The target is large ribosomal subunit protein uL22 from the Microgenomates group.

Target sequence: MEIIAQANSLRISTRKVRLVADAIRDLSVDGALSMLENTSKRGSYVLKKAVDSAVANAVTNSGLKKENLTIKAIEVTEGAFLKRFRPSTRGRVHPYKRRATNIKIILEGEKK

Starting antibody Fv, with each chain numbered sequentially: VH: QVQLVQSGAEVKKPGSSVKVSCKASGGTFSFLVSHWVRQAPGQGLEYLGYIAAELDLTNYNEKFKGRVTITADKSTSTAYMELSSLRSEDTAVYYCARRPSYEYGYSREYWGQGTMVTVSS VL: DVVMTQSPLSLPVTLGQPASISCRSSQSLGESQAKKSLYWFQQRPGQSPRRLIYKLSNRDSGVPDRFSGSGSGTDFTLKISRVEAEDVGVYYCMQKLGHMWTFGQGTKLEIK

Predicted structure:
């Protein structure tokens, strides 16, 4: 049984999130959460929130046992660009792009 | 073609330290985790610990805590293992094993050729 | 403390016959987590270890079909359907928890 959680349009670079995602993909859910708590990287916070949400959905909404949950997939993709401008000297603006990141967590588990 | 090349064999006296290097060559991969394993003559594999340098994480087998230090230099793609207070039972071949980042899909686990460390008086 | 126990420790086999190596973990995990945790390694004489099977039953690249892994709970098995001369060596199971590895004692496979 698969449980999916998503977090979209996050204001963090996709590369930074992918680095952390790569480190936790092969871990147990408990191992992943432990590592995310002990890592000071920016991507760890957003991934921890996404994994916690997926675990809560699995346990509360689908009746799965937390200790039987595994990470089936973590998908980290670029989202839509948001065009932004910064002021510059003499009233000019400098366009820049602000990247967005989407996260999809897929857990797998068995009912209690 | 990615290869892991370890530093050469060493002969050490009891009480000294050894530092073994493990350099990746033949590609432009970043490594997610680097592991260290040893094998005493005629014996099985024994795990020492790992480093995940991009995450500032290290962890050691409890048996070796206090004597082992695992480090990495990302600029040279080299991992290091240092074992201090050497004893004769530390005589072994020391291996590194390294995994590339998953951003390149599922990746193989690469092993170095091993480094013989002999501890004798 | 996780302990991985292999049986047998020495396995003489007639060329062309099947071989089976057992591995037991001292730590009980949920079914999905156990599958992600179990690995098999091969070490041919005079060579570095090589990963053979990852995540219970998946053959690594270049591993012949005659190798298969299975198991559940705390009991795991590596099977070789028809032993060939190149299969001589020592076989290790390994349980991965987090990024930490725990090896079994090894099973030396020899041709009678």
């Amino acid at each position: 049984m698969e449980i999916i959680a998503q977090a979209n349009s996050l204001r963090i670079s996709t590369r930074k999130v992918r680095l952390v995602a790569d480190a936790i993909r092969d871990l147990s859910v408990d191992g992943a959460l432990s590592m995310l708590e002990n890592t000071s990287k920016r991507g760890s916070y957003v991934l921890k929130k996404a994994v916690d949400s997926a675990v809560a959905n699995a346990v509360t909404n689908s009746g799965l046992k937390k200790e039987n949950l595994t990470i089936k997939a973590i998908e980290v993709t670029e989202g839509a660009f948001l065009k932004r401008f910064r002021p510059s000297t003499r009233g000019r603006v400098h366009p820049y792009k602000r990247r967005a990141t989407n996260i999809k967590i897929i857990l797998e588990g068995e009912k209690k | 073609q990615v290869q892991l090349v370890q530093s050469g064999a060493e002969v050490k006296k009891p009480g000294s330290s050894v530092k073994v290097s493990c350099k990746a060559s033949g590609g432009t991969f970043s490594f997610l985790v680097s592991h260290w394993v040893r094998q005493a003559p005629g014996q099985g594999l024994e795990y020492l610990g790992y480093i995940a340098a991009e995450l500032d994480l290290t962890n050691y087998n409890e048996k070796f805590k206090g004597r082992v230090t695992i480090t990495a230099d990302k600029s040279t793609s080299t991992a290091y293992m240092e074992l201090s207070s050497l004893r004769s039972e530390d005589t072994a071949v020391y291996y590194c094993a390294r995994r590339p980042s998953y951003e390149y899909g599922y990746s193989r686990e690469y092993w170095g050729q091993g480094t013989m460390v002999t501890v004798s008086s | 403390d996780v302990v991985m126990t292999q049986s047998p420790l020495s396995l003489p086999v007639t060329l062309g016959q099947p071989a089976s190596i057992s591995c037991r973990s001292s730590q009980s995990l949920g079914e999905s987590q156990a599958k992600k945790s179990l690995y098999w390694f091969q070490q041919r004489p005079g060579q570095s270890p090589r990963r053979l099977i990852y995540k219970l039953s998946n053959r690594d690249s270049g591993v012949p079909d005659r190798f298969s892994g299975s198991g559940s709970g705390t009991d795991f098995t590596l099977k070789i359907s028809r032993v060939e001369a190149e299969d001589v060596g020592v076989y290790y199971c390994m349980q991965k928890l987090g990024h930490m590895w725990t090896f079994g004692q090894g099973t030396k496979l020899e041709i009678k």

All structures and binding changes here come from computational predictions of each variant's interface, not from measurements.

## Light-chain G98E

Light-chain G98 only grazes target L27. Is G98E predicted to be affinity-enhancing, affinity-reducing, or neutral relative to the starting design?

Affinity-enhancing, so this variant becomes the reference, the design on which further mutations are built and judged. The glutamate packs against target L27 and hydrogen-bonds to target S28, probably anchoring a loop that glycine can hardly reach. Elsewhere, heavy-chain R99 gains a salt bridge to target D22, while light-chain K96 loses one to target D26.

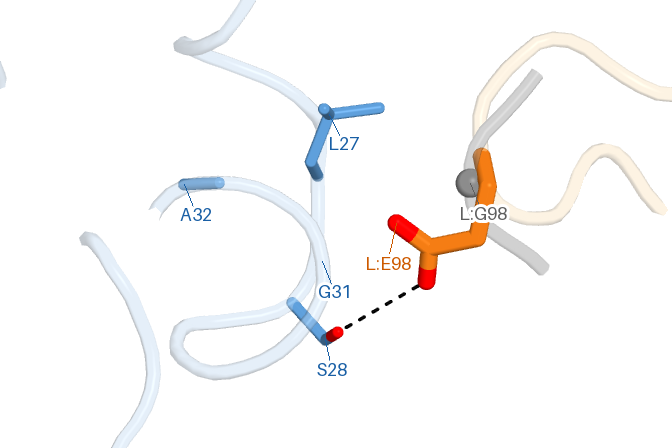
Light-chain G98E, with the old residue gray, the new one orange, and target L27, S28, G31 and A32 blue. Here and below, any dashes link polar atoms that lie close in one sampled model; the discussion ignores those that don't recur across predictions.

## Heavy-chain Y50F

Heavy-chain Y50 makes slight contact with target M35. Will Y50F let the binder engage the target more strongly?

No, far less strongly in the prediction, and the reference stands. The variant cannot be placed reliably on the target. Only a hydroxyl is removed, and the tyrosine's slight contact does not explain so large a loss.

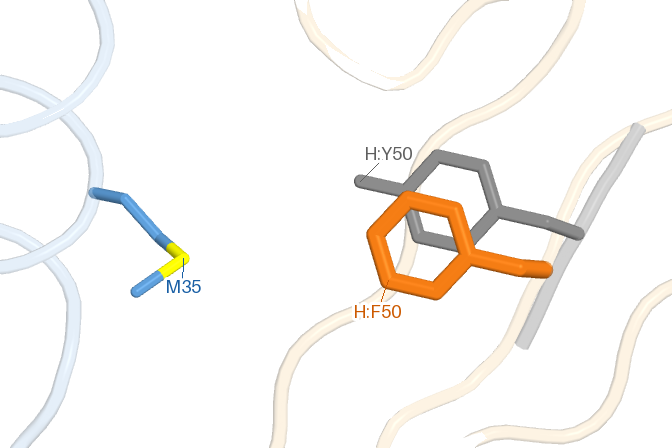
Heavy-chain Y50F beside target M35.

## Heavy-chain L57V and S101T

Heavy-chain L57 rests against target M35, and heavy-chain S101 brushes target D22. How do L57V and S101T alter the way the binder recognises the target?

Predicted recognition improves, and both mutations enter the reference. The valine only skims target M35, the threonine packs against target L19, and heavy-chain Y102 loses its backbone hydrogen bond to target D22. Threonine's extra methyl may suit the nonpolar leucine, but neither mutation can be credited separately.

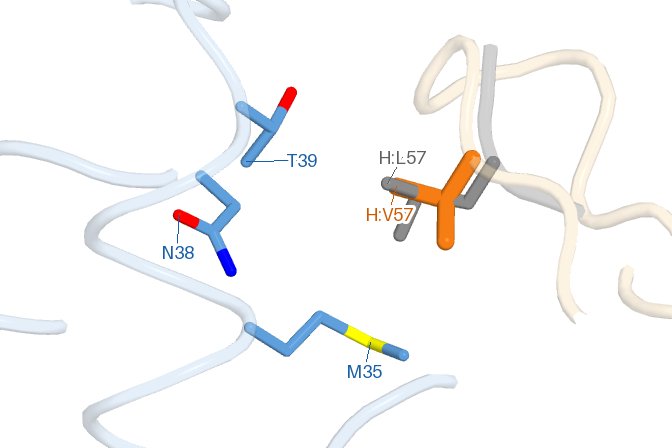
Heavy-chain L57V with target M35, N38 and T39.

## Light-chain E31P

Light-chain E31 has no stable target contact in the reference. Should E31P be expected to enhance affinity, reduce it, or be neutral?

It is about neutral in the prediction, so the reference stays. Proline makes no lasting contact either, suggesting that this position contributes little directly.

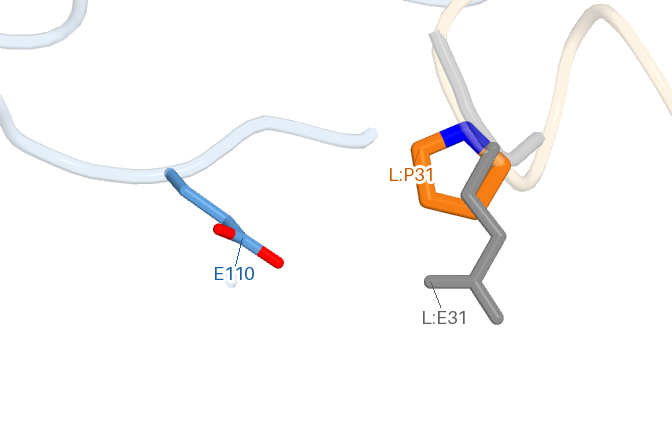
Light-chain E31P with target E110.

## Heavy-chain E54K and L55Y

Heavy-chain E54 lies against target L19, while heavy-chain L55 contacts target A23 and forms a backbone hydrogen bond to target T39. Will E54K with L55Y strengthen engagement?

No, predicted engagement is far weaker, and neither is kept. No dependable bound arrangement emerges. Reversing a charge near target K41 could cause repulsion, and tyrosine could crowd the target helix, but the effects cannot be separated.

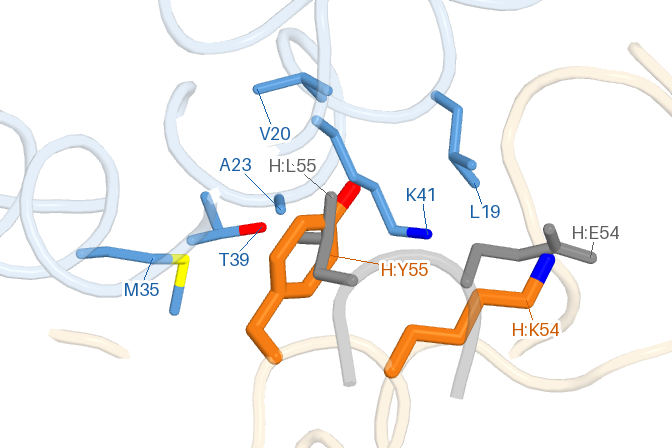
Heavy-chain E54K and L55Y with target L19, V20, A23, M35, T39 and K41.

## Heavy-chain E54D and light-chain G30P

Heavy-chain E54 contacts target L19, whereas light-chain G30 has no consistent partner. How do E54D and G30P together affect recognition?

Modelled recognition worsens, and the reference holds. The aspartate still meets target L19 and adds a backbone hydrogen bond to target K41, while the proline reaches target T70. Losses elsewhere may outweigh these gains: heavy-chain T101 leaves target L19, light-chain S32 leaves target T70, and light-chain K36 releases the backbone of target R25.

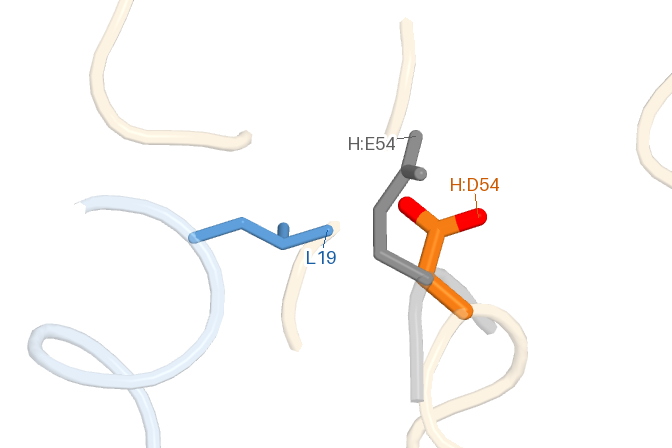
Heavy-chain E54D beside target L19.

## Heavy-chain L55D

Heavy-chain L55 sits against target A23, with a backbone hydrogen bond to target T39. Is L55D predicted to be affinity-enhancing, affinity-reducing, or neutral?

Strongly affinity-reducing, so leucine stays. The prediction finds no convincing placement for this variant. Aspartate probably pays heavily for shedding water beside a largely nonpolar patch that suits leucine.

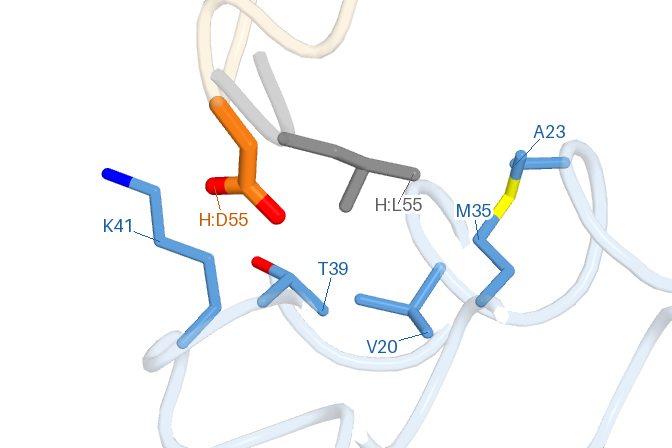
Heavy-chain L55D laid onto the reference pose, with target V20, A23, M35, T39 and K41.

## Heavy-chain E54D

Heavy-chain E54 packs against target L19. Will E54D alone let the binder engage more strongly?

No, less strongly by prediction, and glutamate is retained. Aspartate again touches target L19 and makes a backbone hydrogen bond to target K41. Heavy-chain R99 gains a salt bridge to target D26, while light-chain S32 loses a hydrogen bond to target E108. Since the charge is unchanged, side-chain length may matter, though the contacts offer no clear explanation.

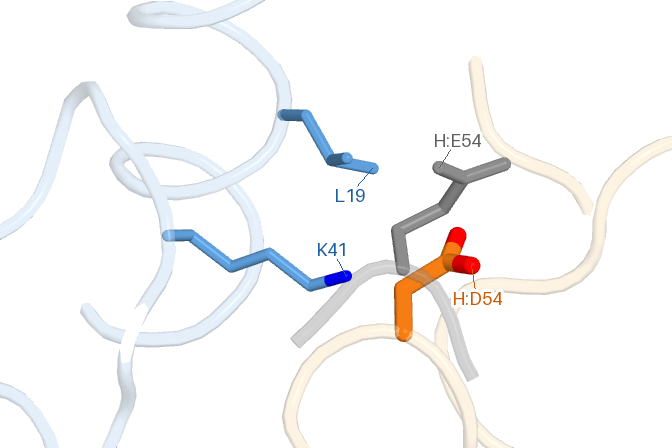
Heavy-chain E54D with target L19 and K41.

## Light-chain Q33K and E98H

Light-chain Q33 rests on target S28 and T70, and light-chain E98 hydrogen-bonds to that same serine. How do Q33K and E98H change recognition?

Predicted recognition worsens greatly, and both are dropped. The lysine hydrogen-bonds to the backbone of target E67, and the histidine settles against target G31. Among other shifts, light-chain E31 approaches the like-charged target E110. Losing both contacts with target S28 is a plausible cause, although neither mutation is isolated.

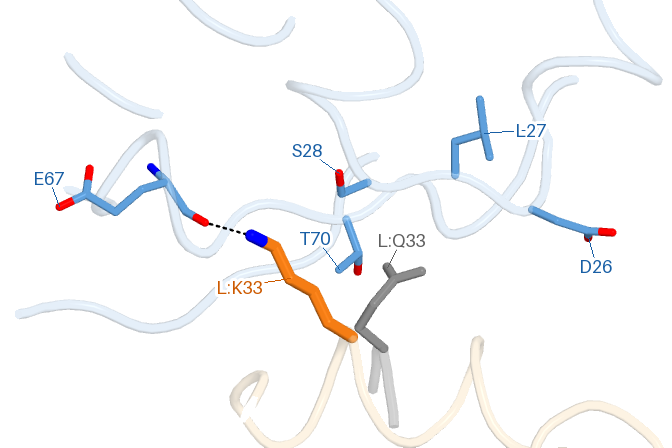
Light-chain Q33K with target D26, L27, S28, E67 and T70.

## Heavy-chain A52I

Heavy-chain A52 makes no persistent contact with the target. Is the computed effect of A52I affinity-enhancing, affinity-reducing, or neutral?

Affinity-enhancing, and the variant becomes the reference. Isoleucine packs against M35 on a target helix, probably filling nonpolar space that alanine leaves open. The gain comes despite lost contacts between heavy-chain L55 and target T39, heavy-chain T101 and target L19, and light-chain Q33 and target S28.

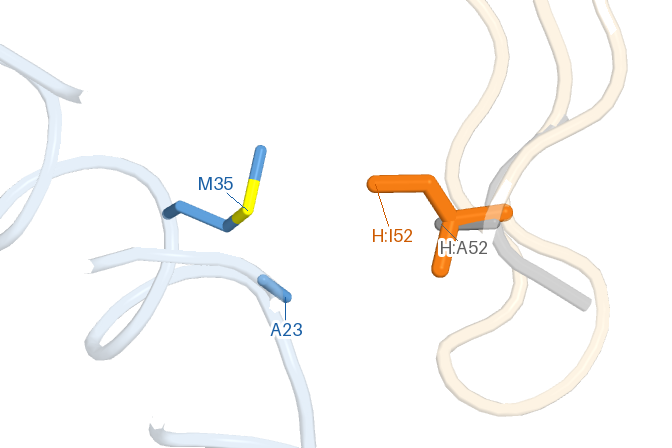
Heavy-chain A52I with target A23 and M35.

## Light-chain G30P

Light-chain G30 lacks a regular partner on the target. Will G30P alone make engagement stronger?

No, predicted engagement is about as strong, and glycine stays. Proline grazes target T70, and heavy-chain L55 picks up target L19. The loop appears to tolerate a more rigid residue without benefiting from it.

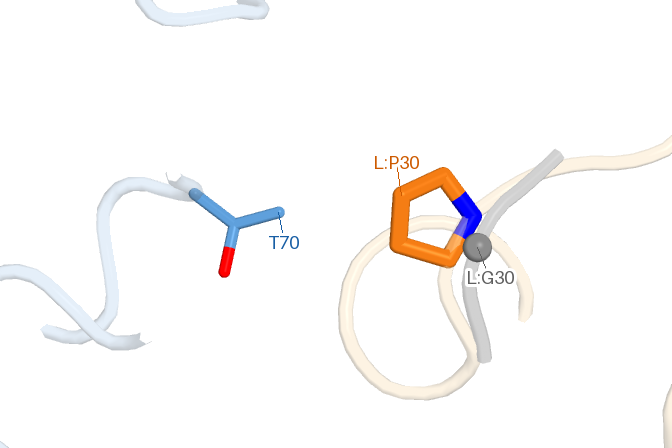
Light-chain G30P beside target T70.

## Light-chain S32N and K96R

Light-chain S32 contacts target T70, and light-chain K96 forms a salt bridge with target D26 in the current reference. How do S32N and K96R alter recognition?

Modelled recognition is essentially unchanged, so neither is adopted. Asparagine touches target T70 and E108, while arginine keeps the salt bridge and also packs against target D26. Both seem to preserve existing roles, with the extra contacts adding little.

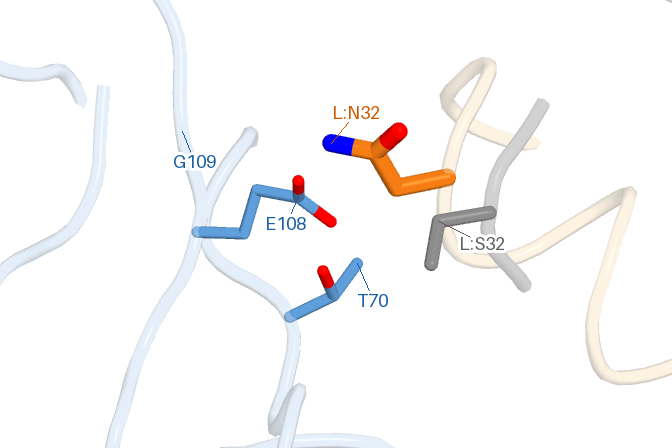
Light-chain S32N with target T70, E108 and G109.

## Light-chain Q33T and E98F

Light-chain Q33 leans on target T70, while light-chain E98 hydrogen-bonds to the side chain and backbone of target S28. Are Q33T and E98F together predicted to raise affinity, lower it, or leave it alone?

They lower it sharply in the prediction, and the reference stands. Threonine only brushes target S28 and E67, while phenylalanine lies against target G31 and S34. New salt bridges elsewhere do not compensate. As in the histidine variant, lost hydrogen bonding to target S28 is a likely cause, but both variants also change light-chain Q33.

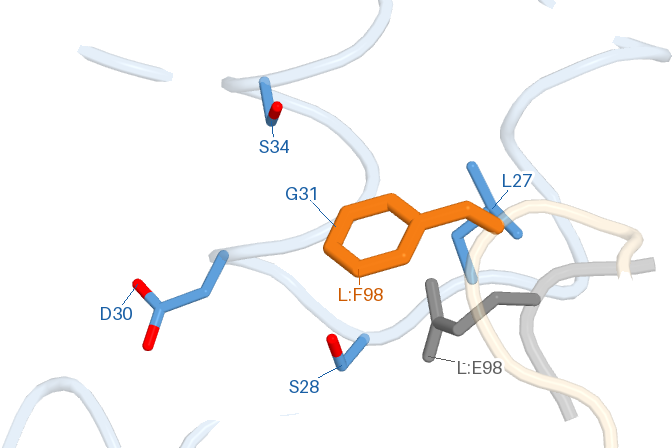
Light-chain E98F with target L27, S28, D30, G31 and S34.

## Heavy-chain Y50H and light-chain K36G

Heavy-chain Y50 skims target M35. Light-chain K36 packs against target D26 and hydrogen-bonds to the backbones of target R25 and I71. Will Y50H with K36G let the binder engage more strongly?

No, far less strongly as modelled, and neither is kept. Neither new residue holds a target contact, the binder shifts, and light-chain H99 loses its hydrogen bond to the backbone of target A23. Removing a lysine that links two target segments probably hurts, though the tyrosine mutation may contribute too.

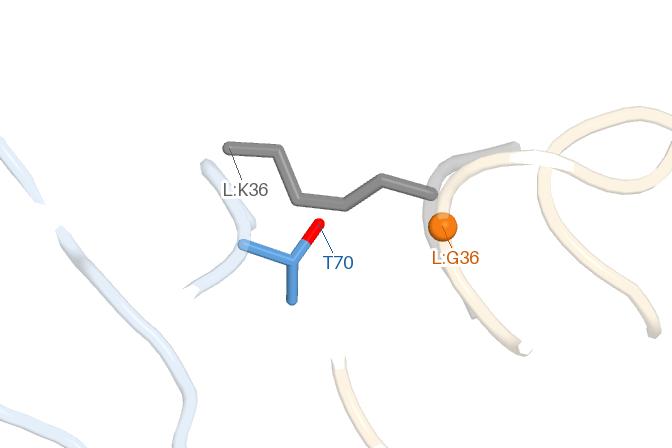
Light-chain K36G near target T70, with the reference binder laid onto the variant's pose.

## Heavy-chain Y102F

Heavy-chain Y102 makes a backbone hydrogen bond to target D22 in the current reference. How does Y102F affect recognition?

Predicted recognition is about the same, and tyrosine stays. Phenylalanine keeps the bond, presumably because a backbone interaction has no need of the ring's hydroxyl.

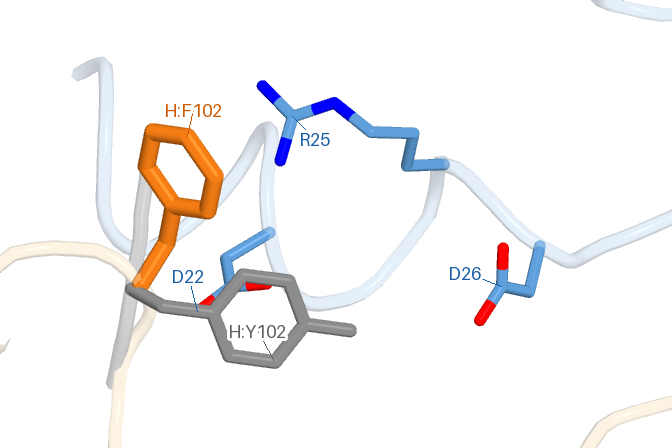
Heavy-chain Y102F with target D22, R25 and D26.

## Heavy-chain L32I and Y50L

Heavy-chain L32 packs against target D22 and A23, and heavy-chain Y50 lightly touches target M35. Is L32I with Y50L predicted to be affinity-enhancing, affinity-reducing, or neutral?

Affinity-reducing, so the reference is unchanged. Isoleucine preserves both contacts, while the new leucine finds no stable partner. The earlier Y50F result casts suspicion on losing the tyrosine, but this pair does not isolate it.

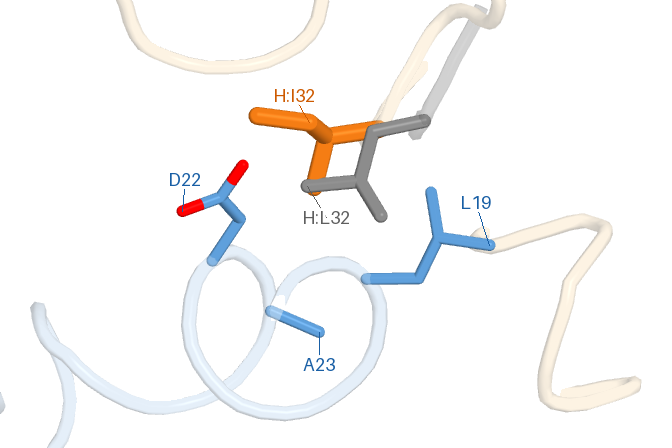
Heavy-chain L32I with target L19, D22 and A23.

## What the predictions favor

The best design carries light-chain G98E and heavy-chain A52I, L57V and S101T. It has a confidently modelled interface and is predicted to bind far better than the start.

Its sequence: VH: QVQLVQSGAEVKKPGSSVKVSCKASGGTFSFLVSHWVRQAPGQGLEYLGYIIAELDVTNYNEKFKGRVTITADKSTSTAYMELSSLRSEDTAVYYCARRPTYEYGYSREYWGQGTMVTVSS VL: DVVMTQSPLSLPVTLGQPASISCRSSQSLGESQAKKSLYWFQQRPGQSPRRLIYKLSNRDSGVPDRFSGSGSGTDFTLKISRVEAEDVGVYYCMQKLEHMWTFGQGTKLEIK

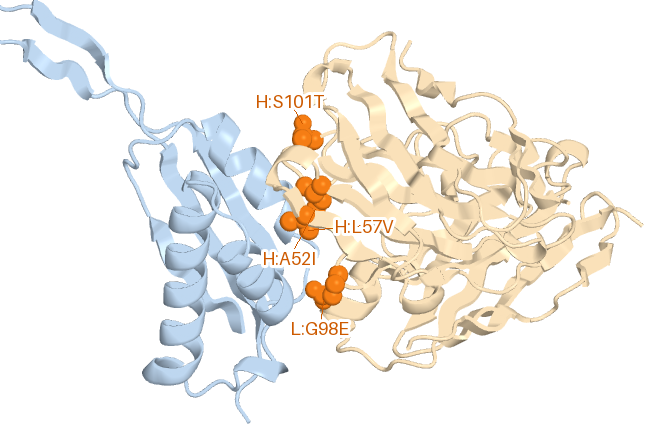
The whole final complex, with the target pale blue, the binder pale orange, and side chains that differ from the start as orange spheres.

Against the target's helices, the predictions favor nonpolar heavy-chain residues: I52 on target M35, L32 on target D22 and A23, and L55 on the nearby target loop residue T39. They prefer glutamate to aspartate at heavy-chain 54, beside target L19 and K41. Target D22 takes a salt bridge from heavy-chain R99 and a backbone hydrogen bond from heavy-chain 102, where tyrosine and phenylalanine both serve.

Around the target's D26 to S28 loop, they favor polar light-chain partners: positive side chains at 55 and 96 for target D26, glutamate at 98 for target S28, and lysine at 36 for the neighbouring target backbone.

The predictions argue against aspartate at heavy-chain 55 and against replacing heavy-chain Y50, however slight its contact. On the evidence of paired mutations only, they also disfavor heavy-chain E54K with L55Y, aromatic rings at light-chain 98, and removing the side chain of light-chain K36.